A phenylalanine on a β-strand, flanked by a methionine and a leucine from neighboring strands, marks the middle of this site on the ATP synthase epsilon chain of Rhizobium johnstonii. The binder is a helical minibinder of 92 residues. Every structure and outcome here is a computed prediction, with no experimental check.

Target sequence: MADNFNFELVSPERLLLSEMVTEVVIPATEGEMTVMANHAPTMTTIKPGVVSVRSASGKKQDYVVFGGFADILPTGCTLLAESAVPVEELQKDELTRRIEAARQELEHAELHEHKSKLEHFIMEMTHLRGVVEQD

Starting binder: SREMRRKVERFIEEAEAAHERAMAEAGDDEQHKVTELLIAIRRAIRDLFDEIDASGLSPAEKYELQKMFVEADKGMAKTHLARRAEIARRRQ

In silico complex, binder last:
């Protein structure tokens, strides 16, 4: 029997989800992370990617997130997204637009560390675009 | 250590002050400006989160400092979302 925990997905623009779930898969910076009830307390940053949610009813819901961080506790998980949208609401050119904005920022970046972060972000976004636009 | 803690506390104070000013100045049709500010703050928090992770602090110290960011960020987001809900209600 799968235990439930509370999951909230929040961005500054909207509360995307707040419900009891059995499993959430998040694109944590160090790798994909599966969160279930009784997960040890963990905090992690979130890279651009897909958040997959299985509700207590068995319904599956996918969200595209563009960065953020997650606070994981045995009884609940809050994902504070920089920006997020249900996969079905994602605009066709949104990922391309975000990649282009990051490339423009990279063009003006002077610090090696800043350039490296932007290059990594662009790589992650390009990969995400490939995954999401397959179908 | 004390230096990292003071950096975290200073950032939170400055972010909350900037958020308060933006909330006071933005009219009903300017709420996107507050949204943009909160996105920028969250992005900066992510960078400090990484800085804490890379530090030599103990796991317990890292968790404590990162939790401070999460609580502050959550509070600002909830305040902003509550304001947007209020505006939507007045327009109905």

The target's Phe69, Met43 and Leu80 form a hydrophobic patch, with the acidic Asp71 and Glu82 nearby and a loop carrying Pro12 and Glu13 to one side. The binder lays its second helix (contacts from Thr35 to Phe49) and third helix (Tyr63 to Arg84) across this surface. Each trial changes the baseline, meaning the best binder so far.

Trial 1 is p.Ile39Ala + p.Asp50Tyr + p.Tyr63Trp, which is predicted to be about binding-neutral. Ala39 still reaches target Pro12, Trp63 covers target Pro41 and Met43 as tyrosine did, and Tyr50 finds no steady partner. The bigger rings apparently add little, and the starting design remains the baseline.

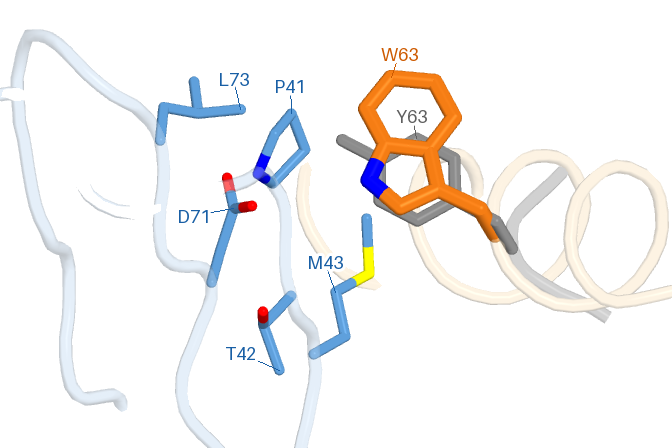
The p.Tyr63Trp change near target Pro41, Met43 and Asp71, with the old side chain gray, the new one orange and target residues blue. Only one of the repeated predictions is pictured each time, with dashes for its possible hydrogen bonds; only those that persist from model to model count as bonds in the text.

In trial 2, the p.Gln66Met + p.Val70Phe + p.Ala77Val variant shows far better predicted recognition of the target. All three changes lie on the third helix. Valine at 70 touched target Met43, Phe69 and Asp71, and the phenylalanine ring keeps these while extending to Ala70, Thr78 and Leu80. Met66 settles against target Met43, which glutamine only grazed, and Val77 reaches target Pro12. Fuller burial of hydrophobic surface probably explains the gain, though this trial cannot divide the credit. All three are carried forward.

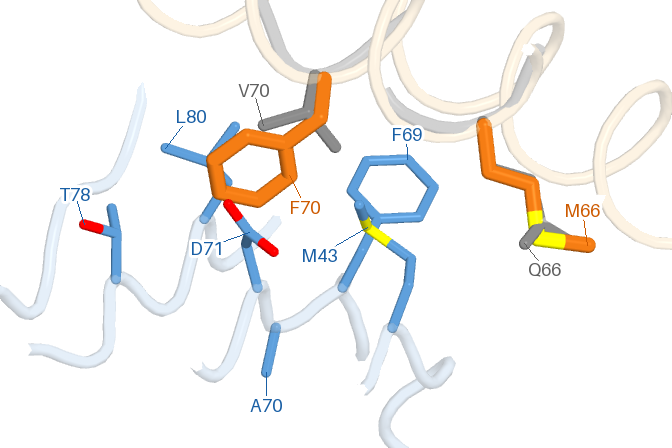
The p.Val70Phe and p.Gln66Met changes with target Met43, Phe69, Thr78 and Leu80.

As long as p.Arg46His + p.Lys74Asp + p.Leu81Gly is included (trial 3), the binder is expected to trail the baseline badly. No reliable placement emerges, so only the old contacts offer clues. Arg46 lay against target Phe69 and paired with Glu82, Lys74 rested on target Leu80, and binder Leu81 covered target Glu13, Arg14 and Leu15. Every replacement is shorter, and glycine also tends to destabilize a helix.

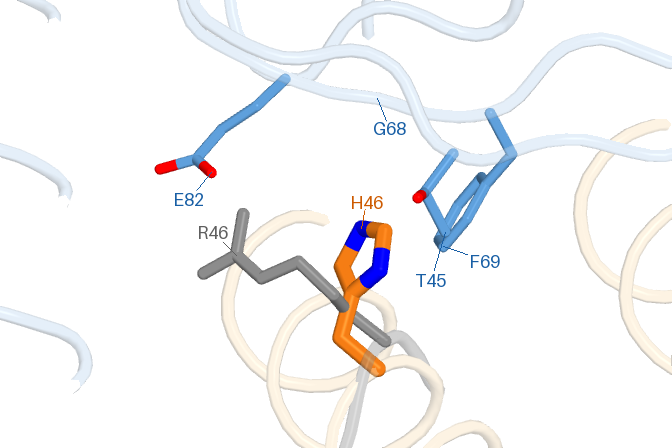
The p.Arg46His change near target Phe69 and Glu82, with the variant laid onto the baseline's pose.

With p.Val77Leu in place in trial 4, predicted binding falls. Leucine adds target Val10 and Ser11 to the Pro12 contact, but binder Leu81 loses target Leu15. The longer side chain may crowd the loop and nudge the helix away.

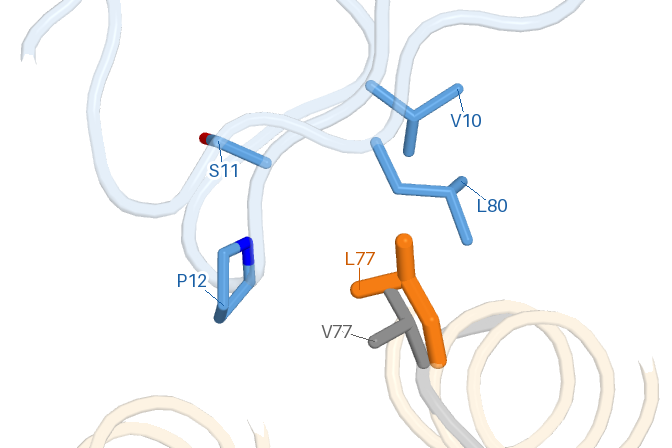
The p.Val77Leu change beside target Val10, Ser11 and Pro12.

Trial 5, p.Ile39Tyr + p.Glu71Pro + p.Lys74Ala, greatly hinders binding in the prediction. Tyr39 gains a hydrogen bond to target Glu13, and Pro71 removes a repulsion with target Asp71. However, Ala74 hardly reaches target Leu80, and binder Arg43 loses its salt bridge to target Glu82. A proline within the third helix is also a likely liability.

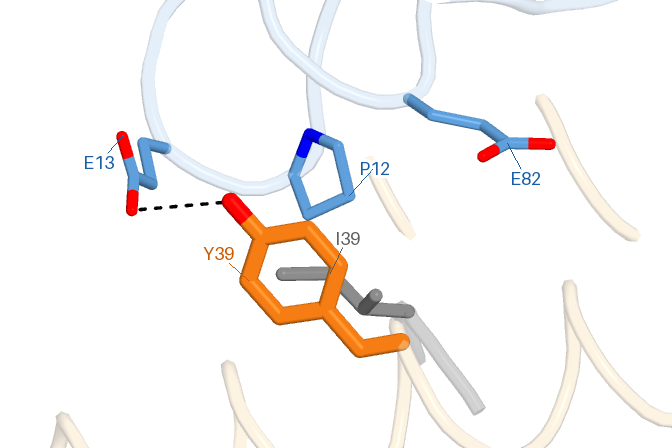
The p.Ile39Tyr change with target Pro12, Glu13 and Glu82.

For p.Thr35Asp + p.Met66Leu + p.Lys67Arg in trial 6, modelled recognition is much poorer. Asp35 brings a negative charge close to target Glu13. Leu66 still meets target Met43, while Arg67 keeps the salt bridge to target Asp71 but gives up lysine's contact with Met43. Binder Phe70 also loses target Phe69, so repulsion and a looser core may both contribute.

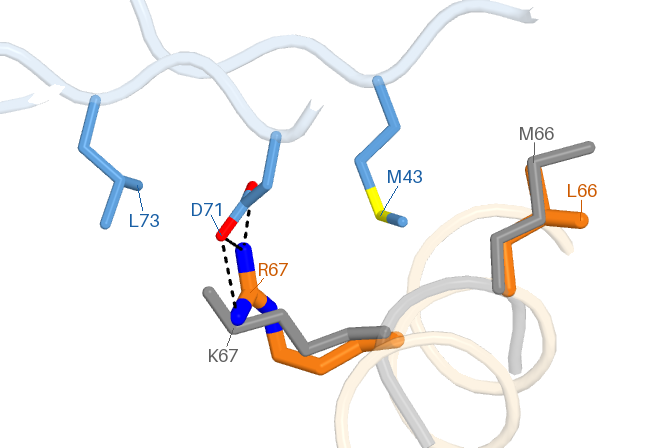
The p.Lys67Arg and p.Met66Leu changes near target Met43 and Asp71.

Trial 7 brings in p.Arg46Tyr + p.Phe49Tyr + p.Phe70Leu, and the binder is predicted to underperform the baseline by a wide margin. Tyr46 hydrogen-bonds to the backbone of target Gly68 but cannot replace the salt bridge to Glu82. Tyr49 loses target Met43, and Leu70 falls short of target Ala70 and Thr78. Any of these losses could matter.

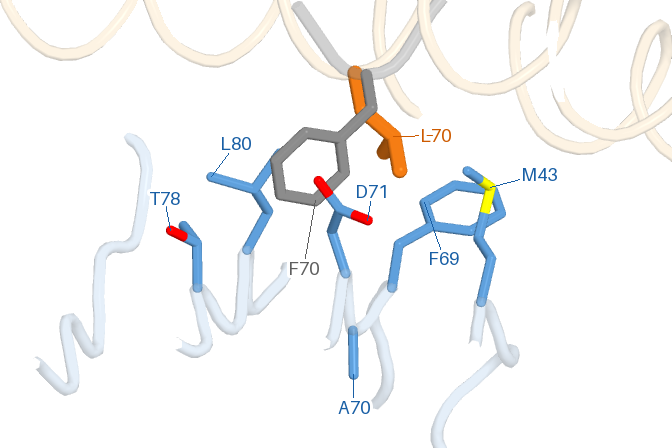
The p.Phe70Leu change with target Met43, Phe69, Ala70 and Thr78.

With p.Arg46Glu + p.Phe70Tyr + p.Leu81Asn in trial 8, computed binding drops sharply. Glu46 turns the attraction to target Glu82 into repulsion. Tyr70 hydrogen-bonds to target Thr78, and Asn81 to the backbone of target Ser11, but Asn81 no longer covers target Glu13 or Leu15. The new bonds apparently cannot offset the losses.

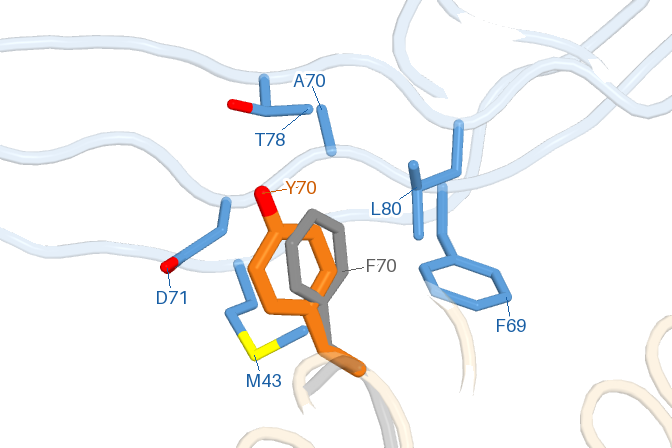
The p.Phe70Tyr change with target Met43, Phe69, Thr78 and Leu80.

Trial 9 takes p.Phe70Tyr alone, which hinders predicted binding. The ring keeps most of its partners and bonds to target Thr78, but loses target Ala70. The hydroxyl probably costs more to bury than its bond repays. The drop is smaller than in trial 8, suggesting that the other changes there did additional harm.

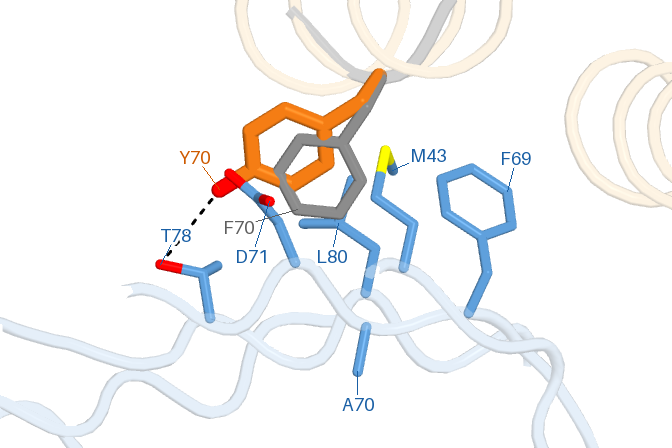
The p.Phe70Tyr change near target Ala70, Asp71 and Thr78.

In the p.Ile45Gln + p.Lys67Phe + p.Arg84His variant of trial 10, recognition is predicted to be far poorer. The complex has no dependable pose. In the baseline, Ile45 touches target Phe69, Lys67 pairs with target Asp71, and Arg84 bonds to the backbone of target Glu13. Glutamine is more polar, phenylalanine uncharged and histidine shorter, so all three interactions are plausibly at risk.

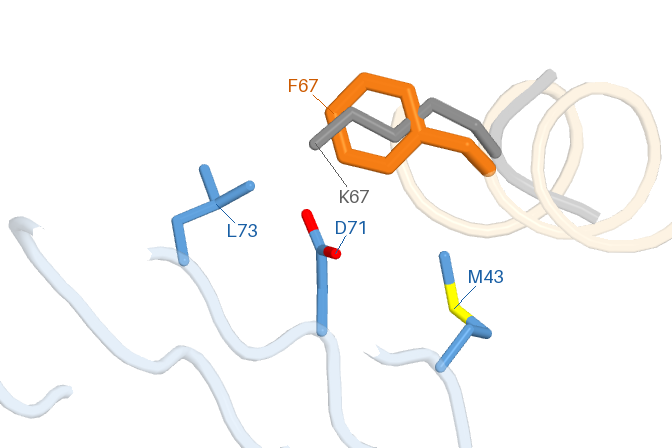
The p.Lys67Phe change near target Met43 and Asp71, with the variant superimposed on the baseline's pose.

Carrying p.Lys67Glu + p.Val77Gln + p.Leu81Ile in trial 11, the binder is expected to lag far behind the baseline. Again its placement is uncertain. Glu67 would face target Asp71 with the same charge, and Gln77 would put a polar group against target Pro12. Ile81 reshapes the side chain beside target Arg14 and Leu15, with unknown effect.

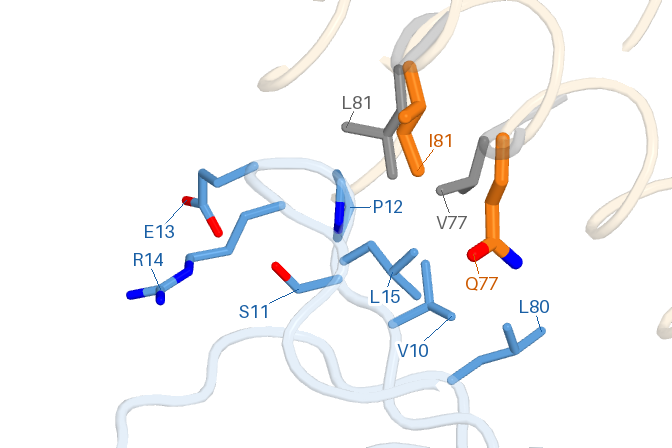
The p.Leu81Ile and p.Val77Gln changes along target Val10 to Leu15, with the variant laid onto the baseline's pose.

With p.Leu38Thr + p.Ile39Val + p.Phe70Leu in place in trial 12, predicted binding falls steeply. The smaller Thr38 and Val39 both still touch target Pro12. Leu70 loses target Ala70, Asp71 and Thr78, and binder Asp47 no longer pairs with target Lys117. The thinner central contact is a likely contributor.

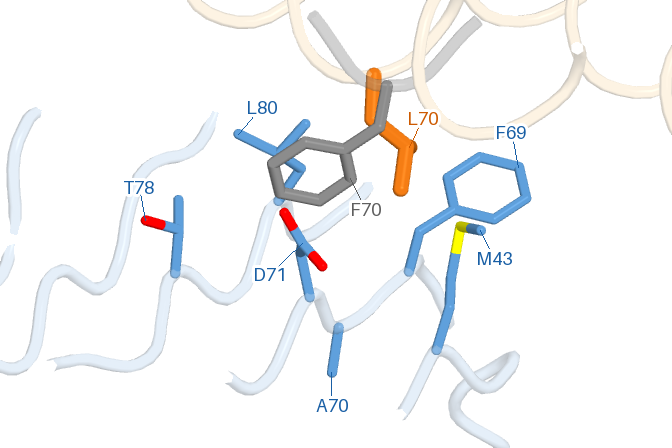
The p.Phe70Leu change with target Ala70, Asp71, Thr78 and Leu80.

Trial 13, p.Ile39Gln + p.Arg43Lys + p.Val77Tyr, is modelled as a severe hindrance to binding. It yields no trustworthy arrangement to inspect. Ile39 and Val77 both touched target Pro12, and their replacements are respectively polar and bulky, whereas Lys43 preserves the charge facing target Glu82. Crowding at 77 would fit the leucine result, but remains a guess.

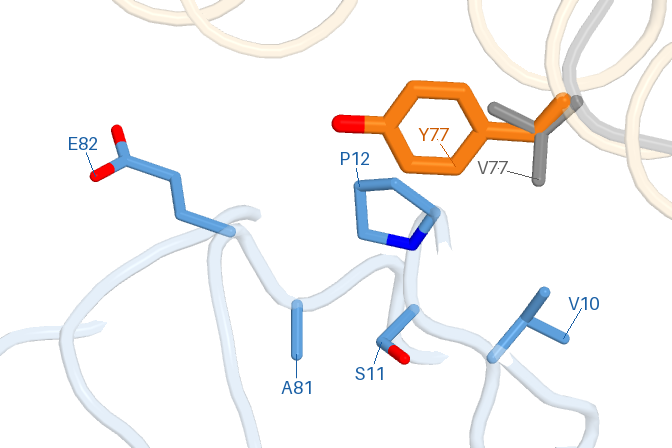
The p.Val77Tyr change with target Val10, Ser11 and Pro12.

In trial 14, p.Phe70Leu alone gives much poorer predicted recognition. Leucine holds on to target Met43, Phe69 and Asp71 but loses Ala70, Thr78 and Leu80, and binder Phe49 slips off target Met43 and Thr45. Being hydrophobic is evidently not enough, and the broad ring seems necessary to span the patch. This change could by itself account for trials 7 and 12.

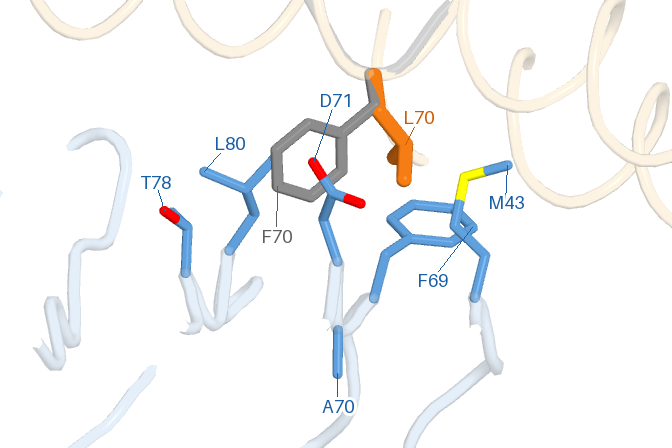
The p.Phe70Leu change with target Met43, Phe69, Thr78 and Leu80.

With p.Arg42Asn included in trial 15, the binder is predicted to outbind the baseline. Arginine stretched across target Pro12, Phe69, Leu80 and Ala81, bonding to the Ala81 backbone. Asparagine touches target Phe69 and Glu82 and bonds to the Leu80 backbone instead, while binder Arg46 gains target Gly67 and Gly68. A compact amide suits exposed strand backbone and may let the second helix sit closer. This change joins the baseline.

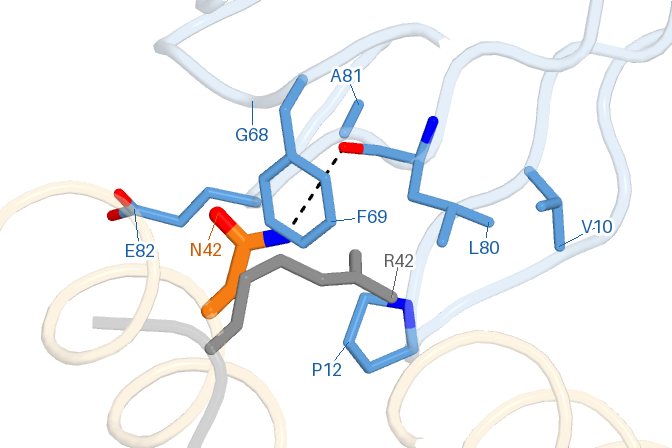
The p.Arg42Asn change among target Pro12, Phe69, Leu80, Ala81 and Glu82.

With p.Asn42Tyr + p.Tyr63Met + p.Phe70Leu in trial 16, computed binding plunges. Tyr42 bonds to the backbone of target Gly68 in place of Leu80, and Met63 gives up tyrosine's hydrogen bond to target Asp71. Leu70 retains only target Met43 and Phe69. Since that leucine is so costly alone, the other changes are hard to judge.

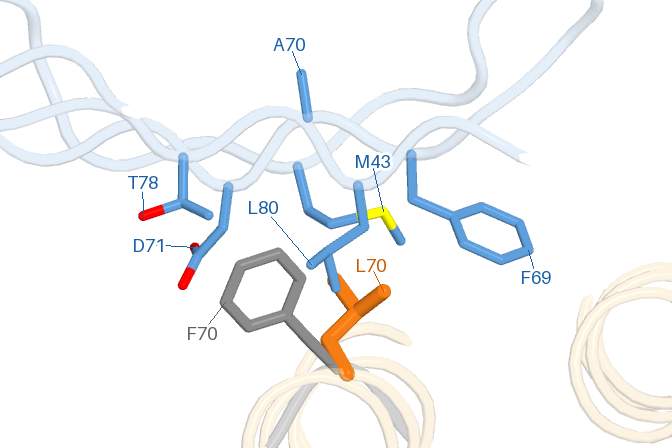
The p.Phe70Leu change near target Met43, Phe69 and Leu80.

Trial 17, p.Arg43Glu, is predicted to hinder binding. The salt bridge to target Glu82 becomes a meeting of like charges. Binder Asn42 also loses its backbone bond, and Arg46 leaves target Gly67 and Gly68, suggesting that the repulsion unsettles this stretch of helix.

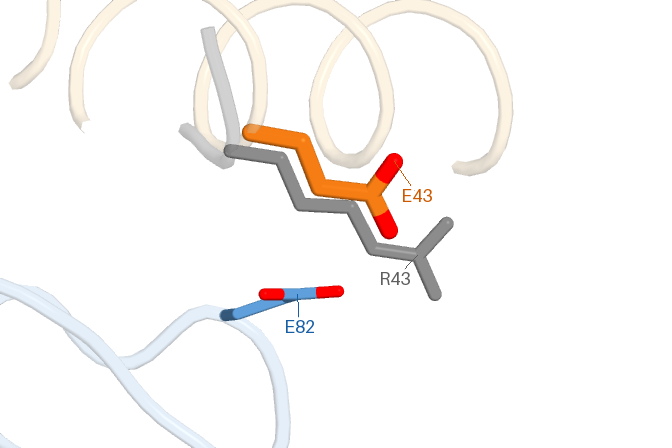
The p.Arg43Glu change facing target Glu82.

In the p.Asp73Phe variant of trial 18, modelled recognition is essentially intact. Aspartate touched target Phe69 and Leu80, whereas the ring touches only Phe69, and binder Val77 loses target Pro12. Extra hydrophobic bulk here seems only to reshuffle contacts, and Asp73 stays.

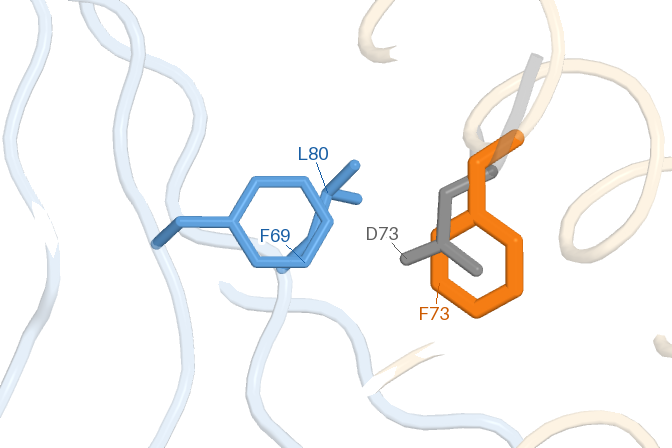
The p.Asp73Phe change beside target Phe69 and Leu80.

With p.Arg43Lys + p.Lys74Gln + p.Leu81Gln included in trial 19, the binder is expected to underperform the baseline. Lys43 keeps the bridge to target Glu82, and Gln74 still rests on target Leu80. Gln81 trades contact with target Leu15 for bonds to the backbone of Ser11 and Pro12. That trade may be unfavorable, but the contacts do not settle the cause.

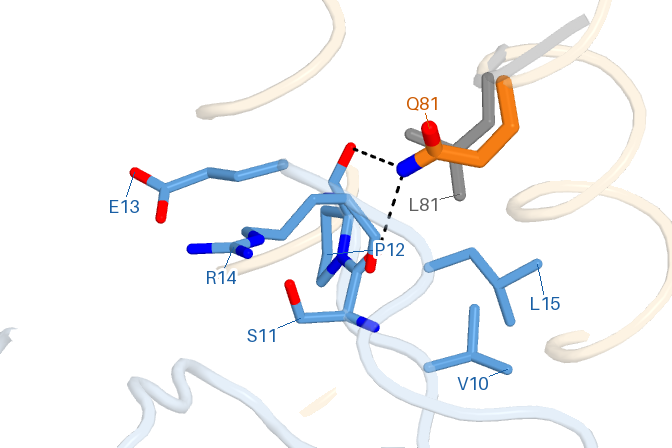
The p.Leu81Gln change with target Ser11, Pro12, Arg14 and Leu15.

The best design overall comes from trial 15 and carries p.Arg42Asn + p.Gln66Met + p.Val70Phe + p.Ala77Val. It is predicted to bind far better than the start, with a confidently modelled interface.

Final binder: SREMRRKVERFIEEAEAAHERAMAEAGDDEQHKVTELLIAINRAIRDLFDEIDASGLSPAEKYELMKMFFEADKGMVKTHLARRAEIARRRQ

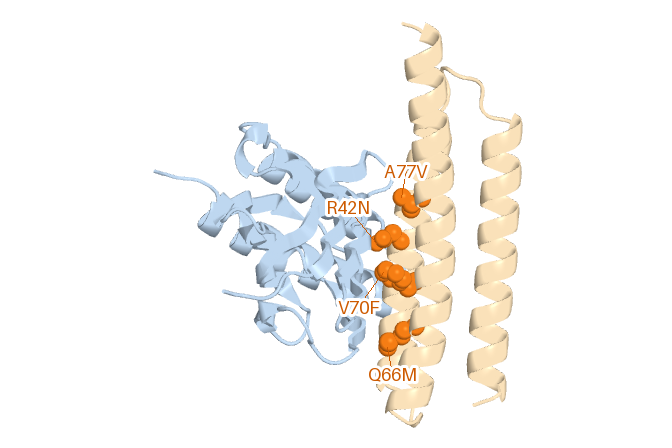
The whole final complex, with the target pale blue, the binder pale orange and side chains that differ from the start as orange spheres.

For this target, the predictions most clearly favor phenylalanine at binder position 70, spanning the patch from target Met43 and Phe69 to Thr78 and Leu80. Tyrosine does worse there and leucine much worse. Binder Ile45, Phe49 and Met66 supply the surrounding hydrophobic contacts, though none is tested alone. Near the target's Pro12 loop, valine is preferred to leucine at binder position 77, and at 42 a short asparagine that reaches the strand backbone is preferred to arginine.

The predictions also favor positive charge facing the target's acids. Binder Arg43 opposite Glu82 has direct support, while the case for Arg46 beside it, Lys67 opposite target Asp71, and Leu81 over target Leu15 rests on combined changes. They argue against new acids near the target's acidic residues, proline or glycine within the helices, and giving up a snug hydrophobic fit for an extra hydrogen bond.